The starting design is an 88-residue minibinder that rests two helices against its target, an AcrR family DNA-binding transcriptional regulator from Alphaproteobacteria.

Target: MGRLSTIRDETVFAAAGAQLASEGAVTLQGLVAATGISIGSLYHRYGSREGLLAQAWIDAVSTFQDRFLAALAAGDEEAGLQAALATPRFCREQRDRAIILCCCRQVDFIAPATPPANLQTVRTINDKVAAALQAHAGKSGHSLAACRMGMVAFPLGAVRLYLPGQAVPEDVDDYVEAGFRAAMNADTGARS

Starting binder: SPRIEKNPEDTDDDLLRKFYAYMKEYGDPEMDHVYMMDLLFDALNADREDREDKIQELRDYIRKYAGQLSEDDVDDLIDYLREYLRRR

In silico complex, binder last:
Amino acid sequence: MGRLSTIRDETVFAAAGAQLASEGAVTLQGLVAATGISIGSLYHRYGSREGLLAQAWIDAVSTFQDRFLAALAAGDEEAGLQAALATPRFCREQRDRAIILCCCRQVDFIAPATPPANLQTVRTINDKVAAALQAHAGKSGHSLAACRMGMVAFPLGAVRLYLPGQAVPEDVDDYVEAGFRAAMNADTGARS
Amino acid sequence: SPRIEKNPEDTDDDLLRKFYAYMKEYGDPEMDHVYMMDLLFDALNADREDREDKIQELRDYIRKYAGQLSEDDVDDLIDYLREYLRRR
């Protein structure tokens, strides 16, 4: 008679991210304690500790990228700014996933022992965003470097001031916009 | 006959992973692997006075669903668990 859990994947992943952000390590015993999921259910769902961590990373990255790409695909004159604002908005709306992306290191989730299918997914996971940024740079007339800075790096830096300990305040969006505008204005086309 | 890989540097995570993989490969496919892993976890966390009872409960379940494993194979597996717990 099996003891399959109804505890959602998102709850398990959130516990893993929280442990990494606060303690620097994840144990399966710690996940059992935090969530009430049985160890057998963890192995049934994820195959190993490494499989669990890889799926947590892929889930957080994929969920964010869907938001970023949707904002960029809106296609209006402010598409770059809306993509930049996706980060602080995501961090408020999806705090548990944001902690994984913003407060943890990829090497804490993806390691040589990570299952091969997950490694293959991670290998290409950024391809759509990279292509979208390249296309946006061409369309907007700004360098790829400026787009990366204003749309990705500056928003990430802003939210890291608050996570994991505090919610990202709404007024952060004004600073994210200012940084985006500064990156676009600093780009003279002479810097690639 | 199959033998579990024994490493003196194994951690709880390594032991859990190895038992799971071993029983998936060599045990009876009808085994409730969720239940077997929960019995193993109970043995890992048992107080000293309860430890052998939890180990025996696990051993009995594994023997019931031994599949390709001989009694000697199961004894080797359980001896490794005992050895692991002694050095921990």

All structures and binding effects here are computed, not measured. On binder helix 1, L16 and Y20 lie against target Y43, while D13 forms a salt bridge with target R49. On helix 2, V34 and M37 cover target G40, and F41 meets target Q29, V32 and I39. Each mutant carries a binder substitution and is compared with the reference, the best design so far, which it replaces only if predicted to bind better.

## R17D

Q: How does R17D affect binding strength?

A: Predicted strength increases, making this mutant the reference. Aspartate keeps the backbone hydrogen bond to target Y43 and adds packing and another hydrogen bond there, despite the like charge of target E50 nearby. Binder D13 also gains contact with target L28. Removing the long arginine may let helix 1 settle more closely.

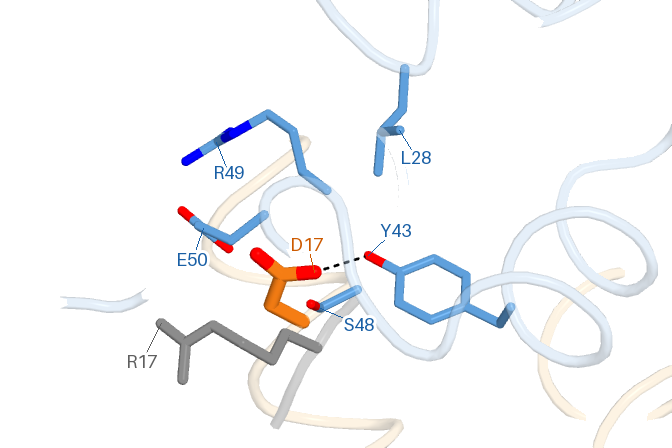
R17D near target Y43, R49 and E50, with the old side chain gray, the new one orange and target residues blue. Dashes in these pictures mark polar contacts in a single prediction; a bond that most other predictions lack is treated as absent in the text.

## D13E

Q: Would we regret ordering D13E?

A: Probably; modelled binding gets worse. Aspartate pairs with target R49 and hydrogen-bonds to the target's L28 backbone. Glutamate instead meets target G40 and S41, with the binder sitting differently. The charge is unchanged, so extra length is the likely problem.

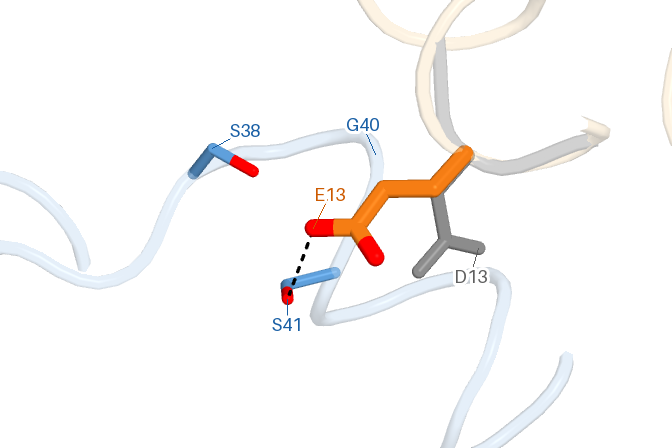
D13E near target S38, G40 and S41, with the old binder overlaid on the new pose.

## V34A

Q: Is the target held less tightly after V34A?

A: No, it is predicted to be held far more tightly, and this becomes the reference. Valine touches target G40 and H44, alanine only G40, while binder D17 and Y20 gain contacts. Valine branches next to the backbone, which may suit neither its own helix nor a close approach to the target's glycine.

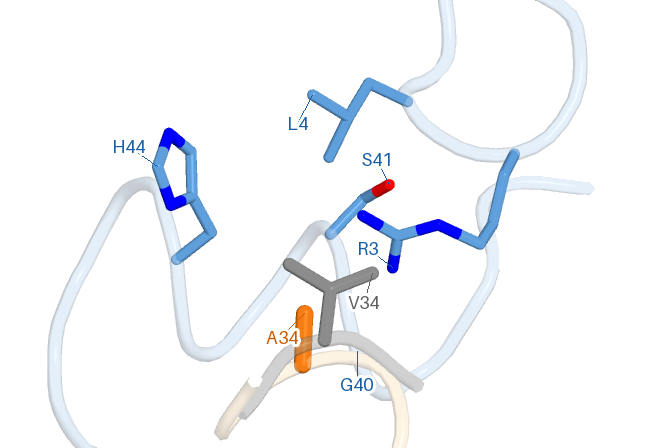
V34A beside target G40, S41 and H44.

## Y20L

Q: Does Y20L improve or worsen binding?

A: It greatly worsens predicted binding. Tyrosine lies against target Y43 and G47 and hydrogen-bonds to the Y43 backbone. Leucine retains only the Y43 packing, and binder L16 and D17 lose contacts too. The broad aromatic ring probably helps seat this stretch of helix.

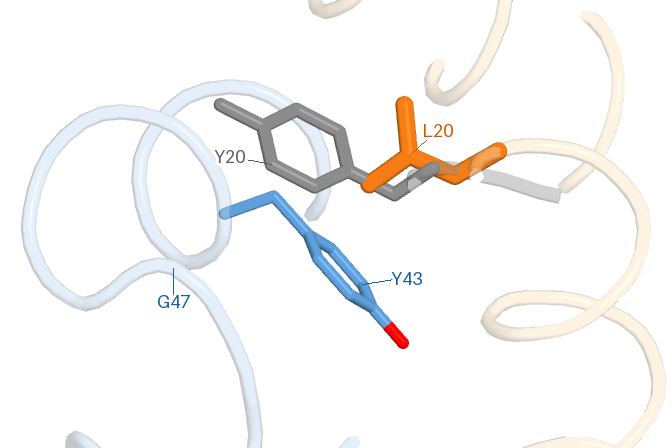
Y20L beside target Y43 and G47.

## D38P

Q: Would the binder bind better or worse after D38P?

A: Far worse, the prediction says. Aspartate's hydrogen bond to the target's G40 backbone disappears, and proline finds no lasting contact. The binder shifts, losing helix 1 contacts as well. Proline lacks a backbone NH and plausibly distorts helix 2.

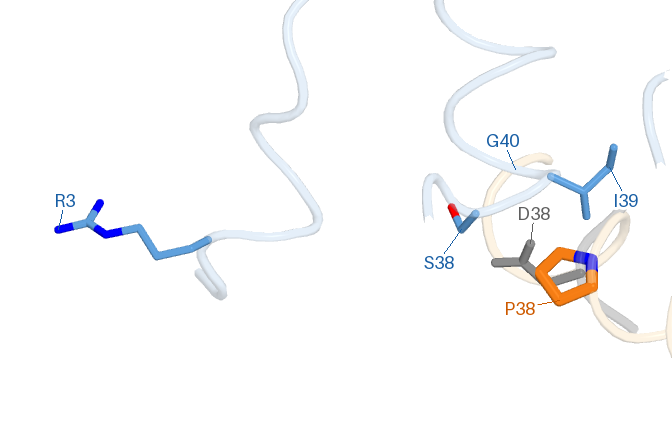
D38P near target S38, I39 and G40.

## D38Q

Q: Is D38Q positive, negative or null for affinity?

A: Most likely null, as computed. Glutamine only grazes target S38, I39 and G40, giving up the G40 hydrogen bond, and binder D32 loses a salt bridge to target R3. The contacts do not explain why these losses are tolerated.

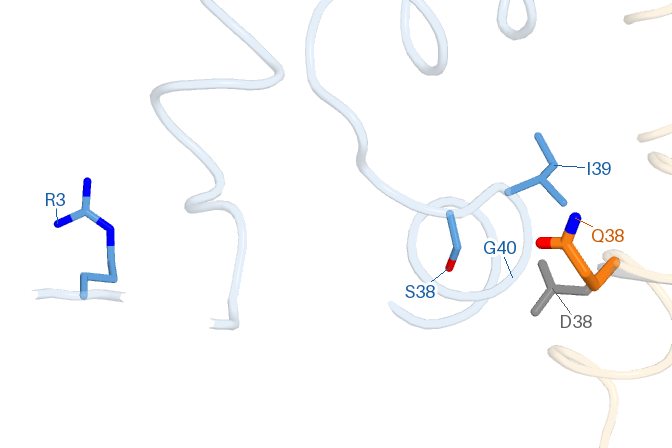
D38Q with target R3, S38, I39 and G40.

## D17V

Q: What does D17V do to binding strength?

A: Predicted strength decreases. Valine rests against target R49 but loses aspartate's hydrogen bonds to target Y43 and the R49 backbone. Binder L16 also loses contact with target Y43. A branched side chain may prevent helix 1 from seating well here.

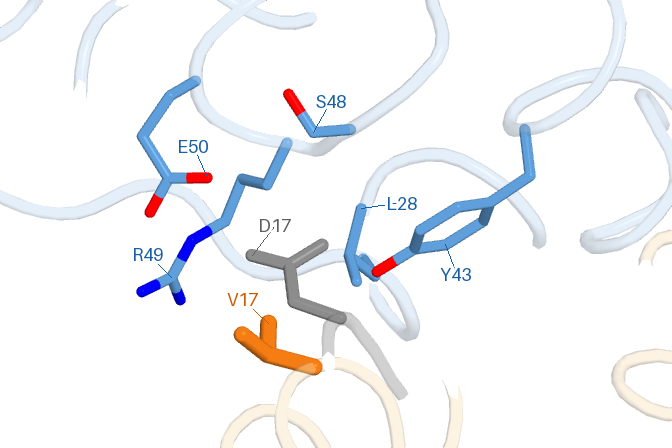
D17V among target Y43, S48, R49 and E50.

## A34Q

Q: Binding-wise, is A34Q an order we would regret?

A: Not really; expected binding is about the same. Glutamine keeps alanine's contact with target G40 and adds packing and a hydrogen bond with target H44, while binder D32 loses its salt bridge to target R3. A longer residue fits, suggesting that valine's drawback is shape more than size.

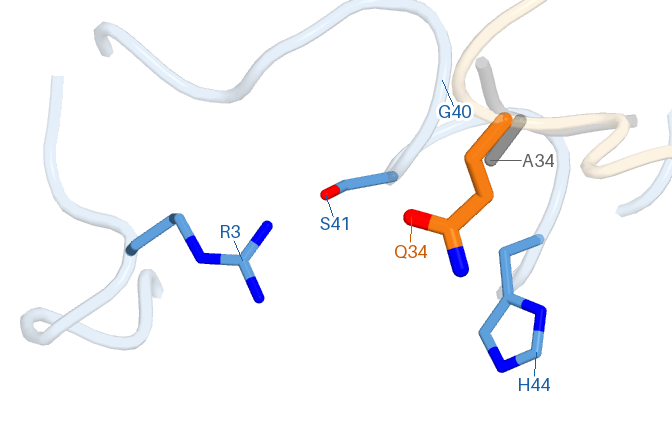
A34Q with target R3, G40 and H44.

## F41W

Q: Will F41W loosen the hold on the target?

A: No, the modelled hold is about equally tight. Both rings lie against target Q29, V32 and I39, so tryptophan's extra surface finds no new partner.

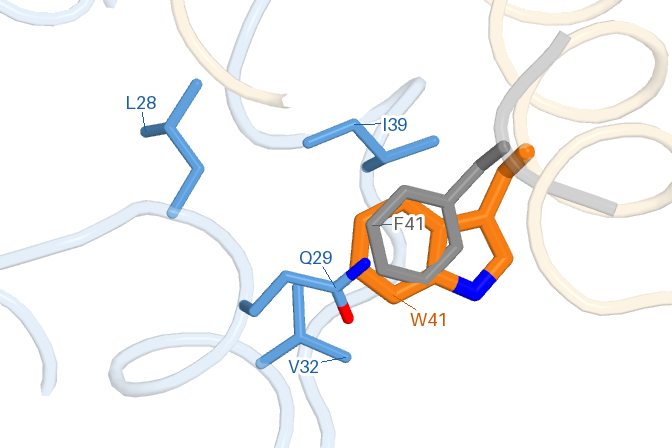
F41W beside target Q29, V32 and I39.

## D13Q

Q: Can we tell whether D13Q helps or harms binding?

A: It harms predicted binding. Glutamine keeps the hydrogen bond to the target's L28 backbone and adds one to target Y43, but cannot form the salt bridge with target R49. Binder D12, L16 and D17 also lose contacts. Together with D13E, this suggests that both short reach and negative charge matter.

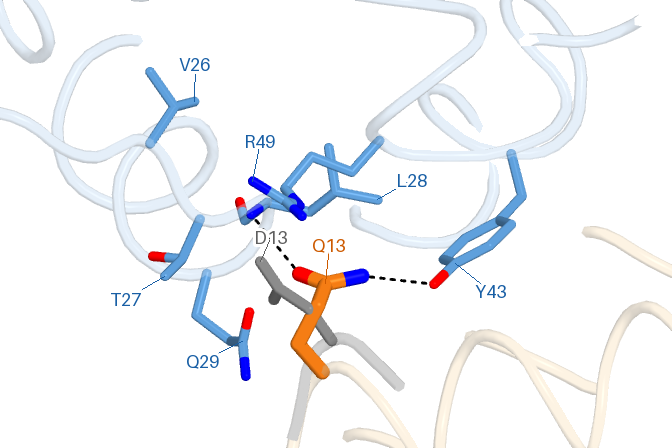
D13Q among target L28, Y43 and R49.

## Y35N

Q: Should we expect better or worse binding from Y35N?

A: Neither; it is predicted to be similar. Tyrosine and asparagine each merely brush target R3, so this position appears peripheral.

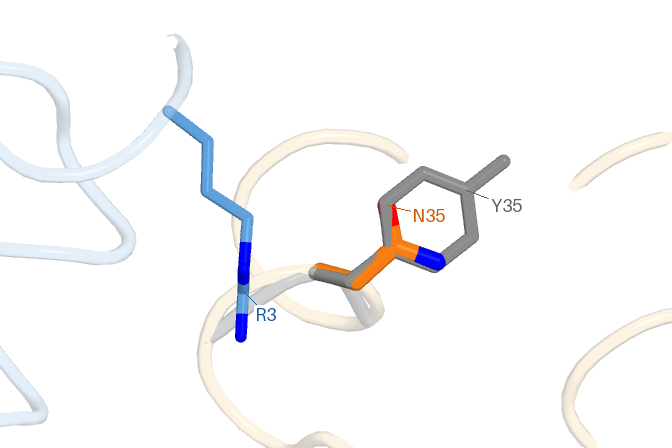
Y35N near target R3.

## D17G

Q: How should we rate D17G for affinity: positive, negative or null?

A: Most likely positive, by prediction, and this mutant becomes the reference. Glycine keeps the backbone hydrogen bond to target Y43 while shedding aspartate's other contacts. Relief from repulsion by target E50 may outweigh those losses. Valine removes the charge too, but sacrifices that backbone bond.

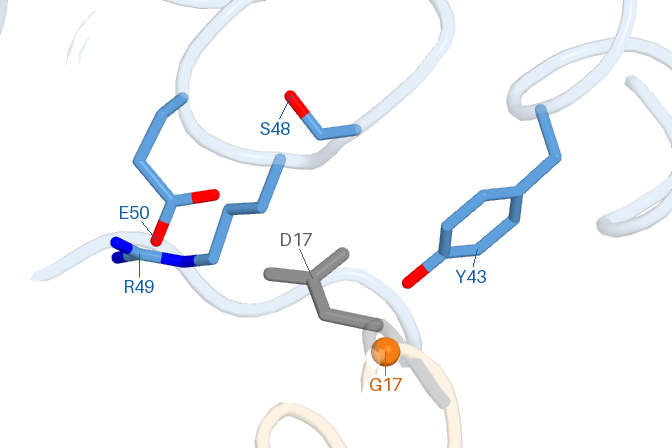
D17G with target Y43, S48, R49 and E50.

## L16Y

Q: What is the impact of L16Y on binding strength?

A: Computed strength is essentially unaffected. Tyrosine preserves leucine's packing against target L28, I39 and Y43 and adds a hydrogen bond to target Q29. That bond may do little more than replace bonds to water.

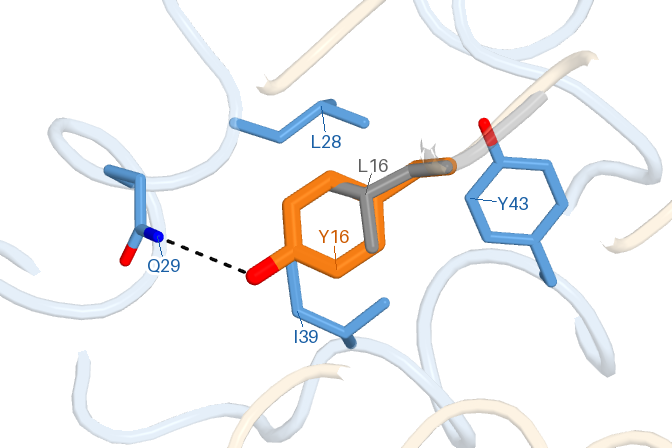
L16Y among target L28, Q29, I39 and Y43.

## D38S

Q: Would we be sorry to have ordered D38S?

A: Probably; predicted binding weakens. Serine loses the hydrogen bond to the target's G40 backbone and scarcely reaches target I39. Glutamine loses that bond without evident cost, so serine's shorter reach or weaker preference for helices may contribute.

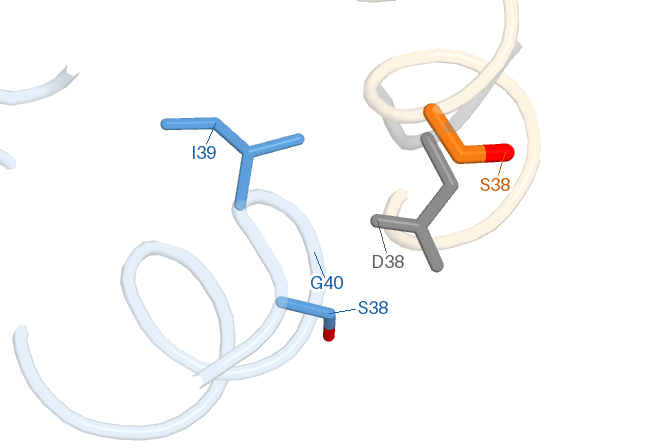
D38S near target S38, I39 and G40.

## F41I

Q: Is the target bound less tightly after F41I?

A: Yes, less tightly, as modelled. Isoleucine touches target Q29 and I39 but misses V32, and binder L16 loses contact with target L28. Phenylalanine and tryptophan both reach target V32, suggesting that this patch rewards a broad ring.

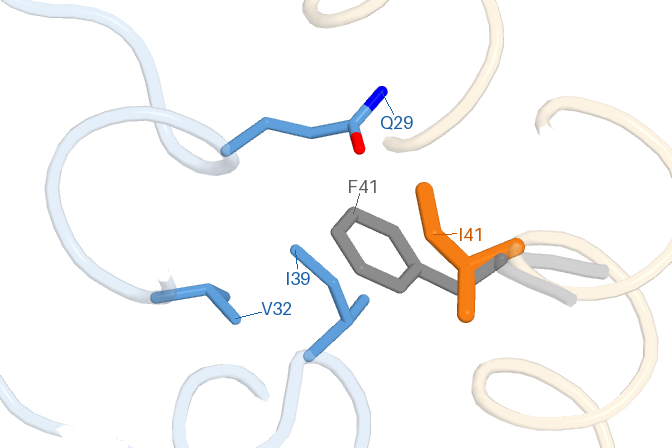
F41I beside target Q29, V32 and I39.

## What this target wants

The best design carries V34A and R17G, the latter by way of aspartate, and is predicted to bind far better than the start.

Final binder: SPRIEKNPEDTDDDLLGKFYAYMKEYGDPEMDHAYMMDLLFDALNADREDREDKIQELRDYIRKYAGQLSEDDVDDLIDYLREYLRRR

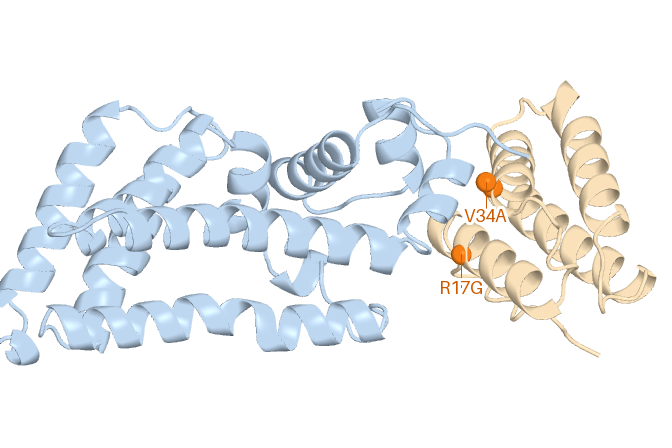
The final complex, with the target pale blue, the binder pale orange and the changed positions, 17 and 34, as orange spheres.

The predictions favor a nonpolar core over target L28, V32, I39 and Y43, supplied by binder L16, Y20, M37 and F41. They prefer aromatic rings at binder positions 20 and 41 and tolerate tyrosine at 16. Around this core, they favor aspartate at binder 13 for target R49 and the L28 backbone, and aspartate or glutamine at binder 38. Binder D12 and N45 hydrogen-bond to target Q29, though neither they nor M37 are varied here.

At binder 17, glycine fares best, keeping a backbone bond to target Y43 without placing a charge near target E50. At binder 34, facing target G40, alanine or glutamine serves. On the binder, the predictions argue against valine at 17 or 34, arginine at 17, glutamate or glutamine at 13, proline or serine at 38, and trading the rings at 20 and 41 for smaller aliphatic side chains.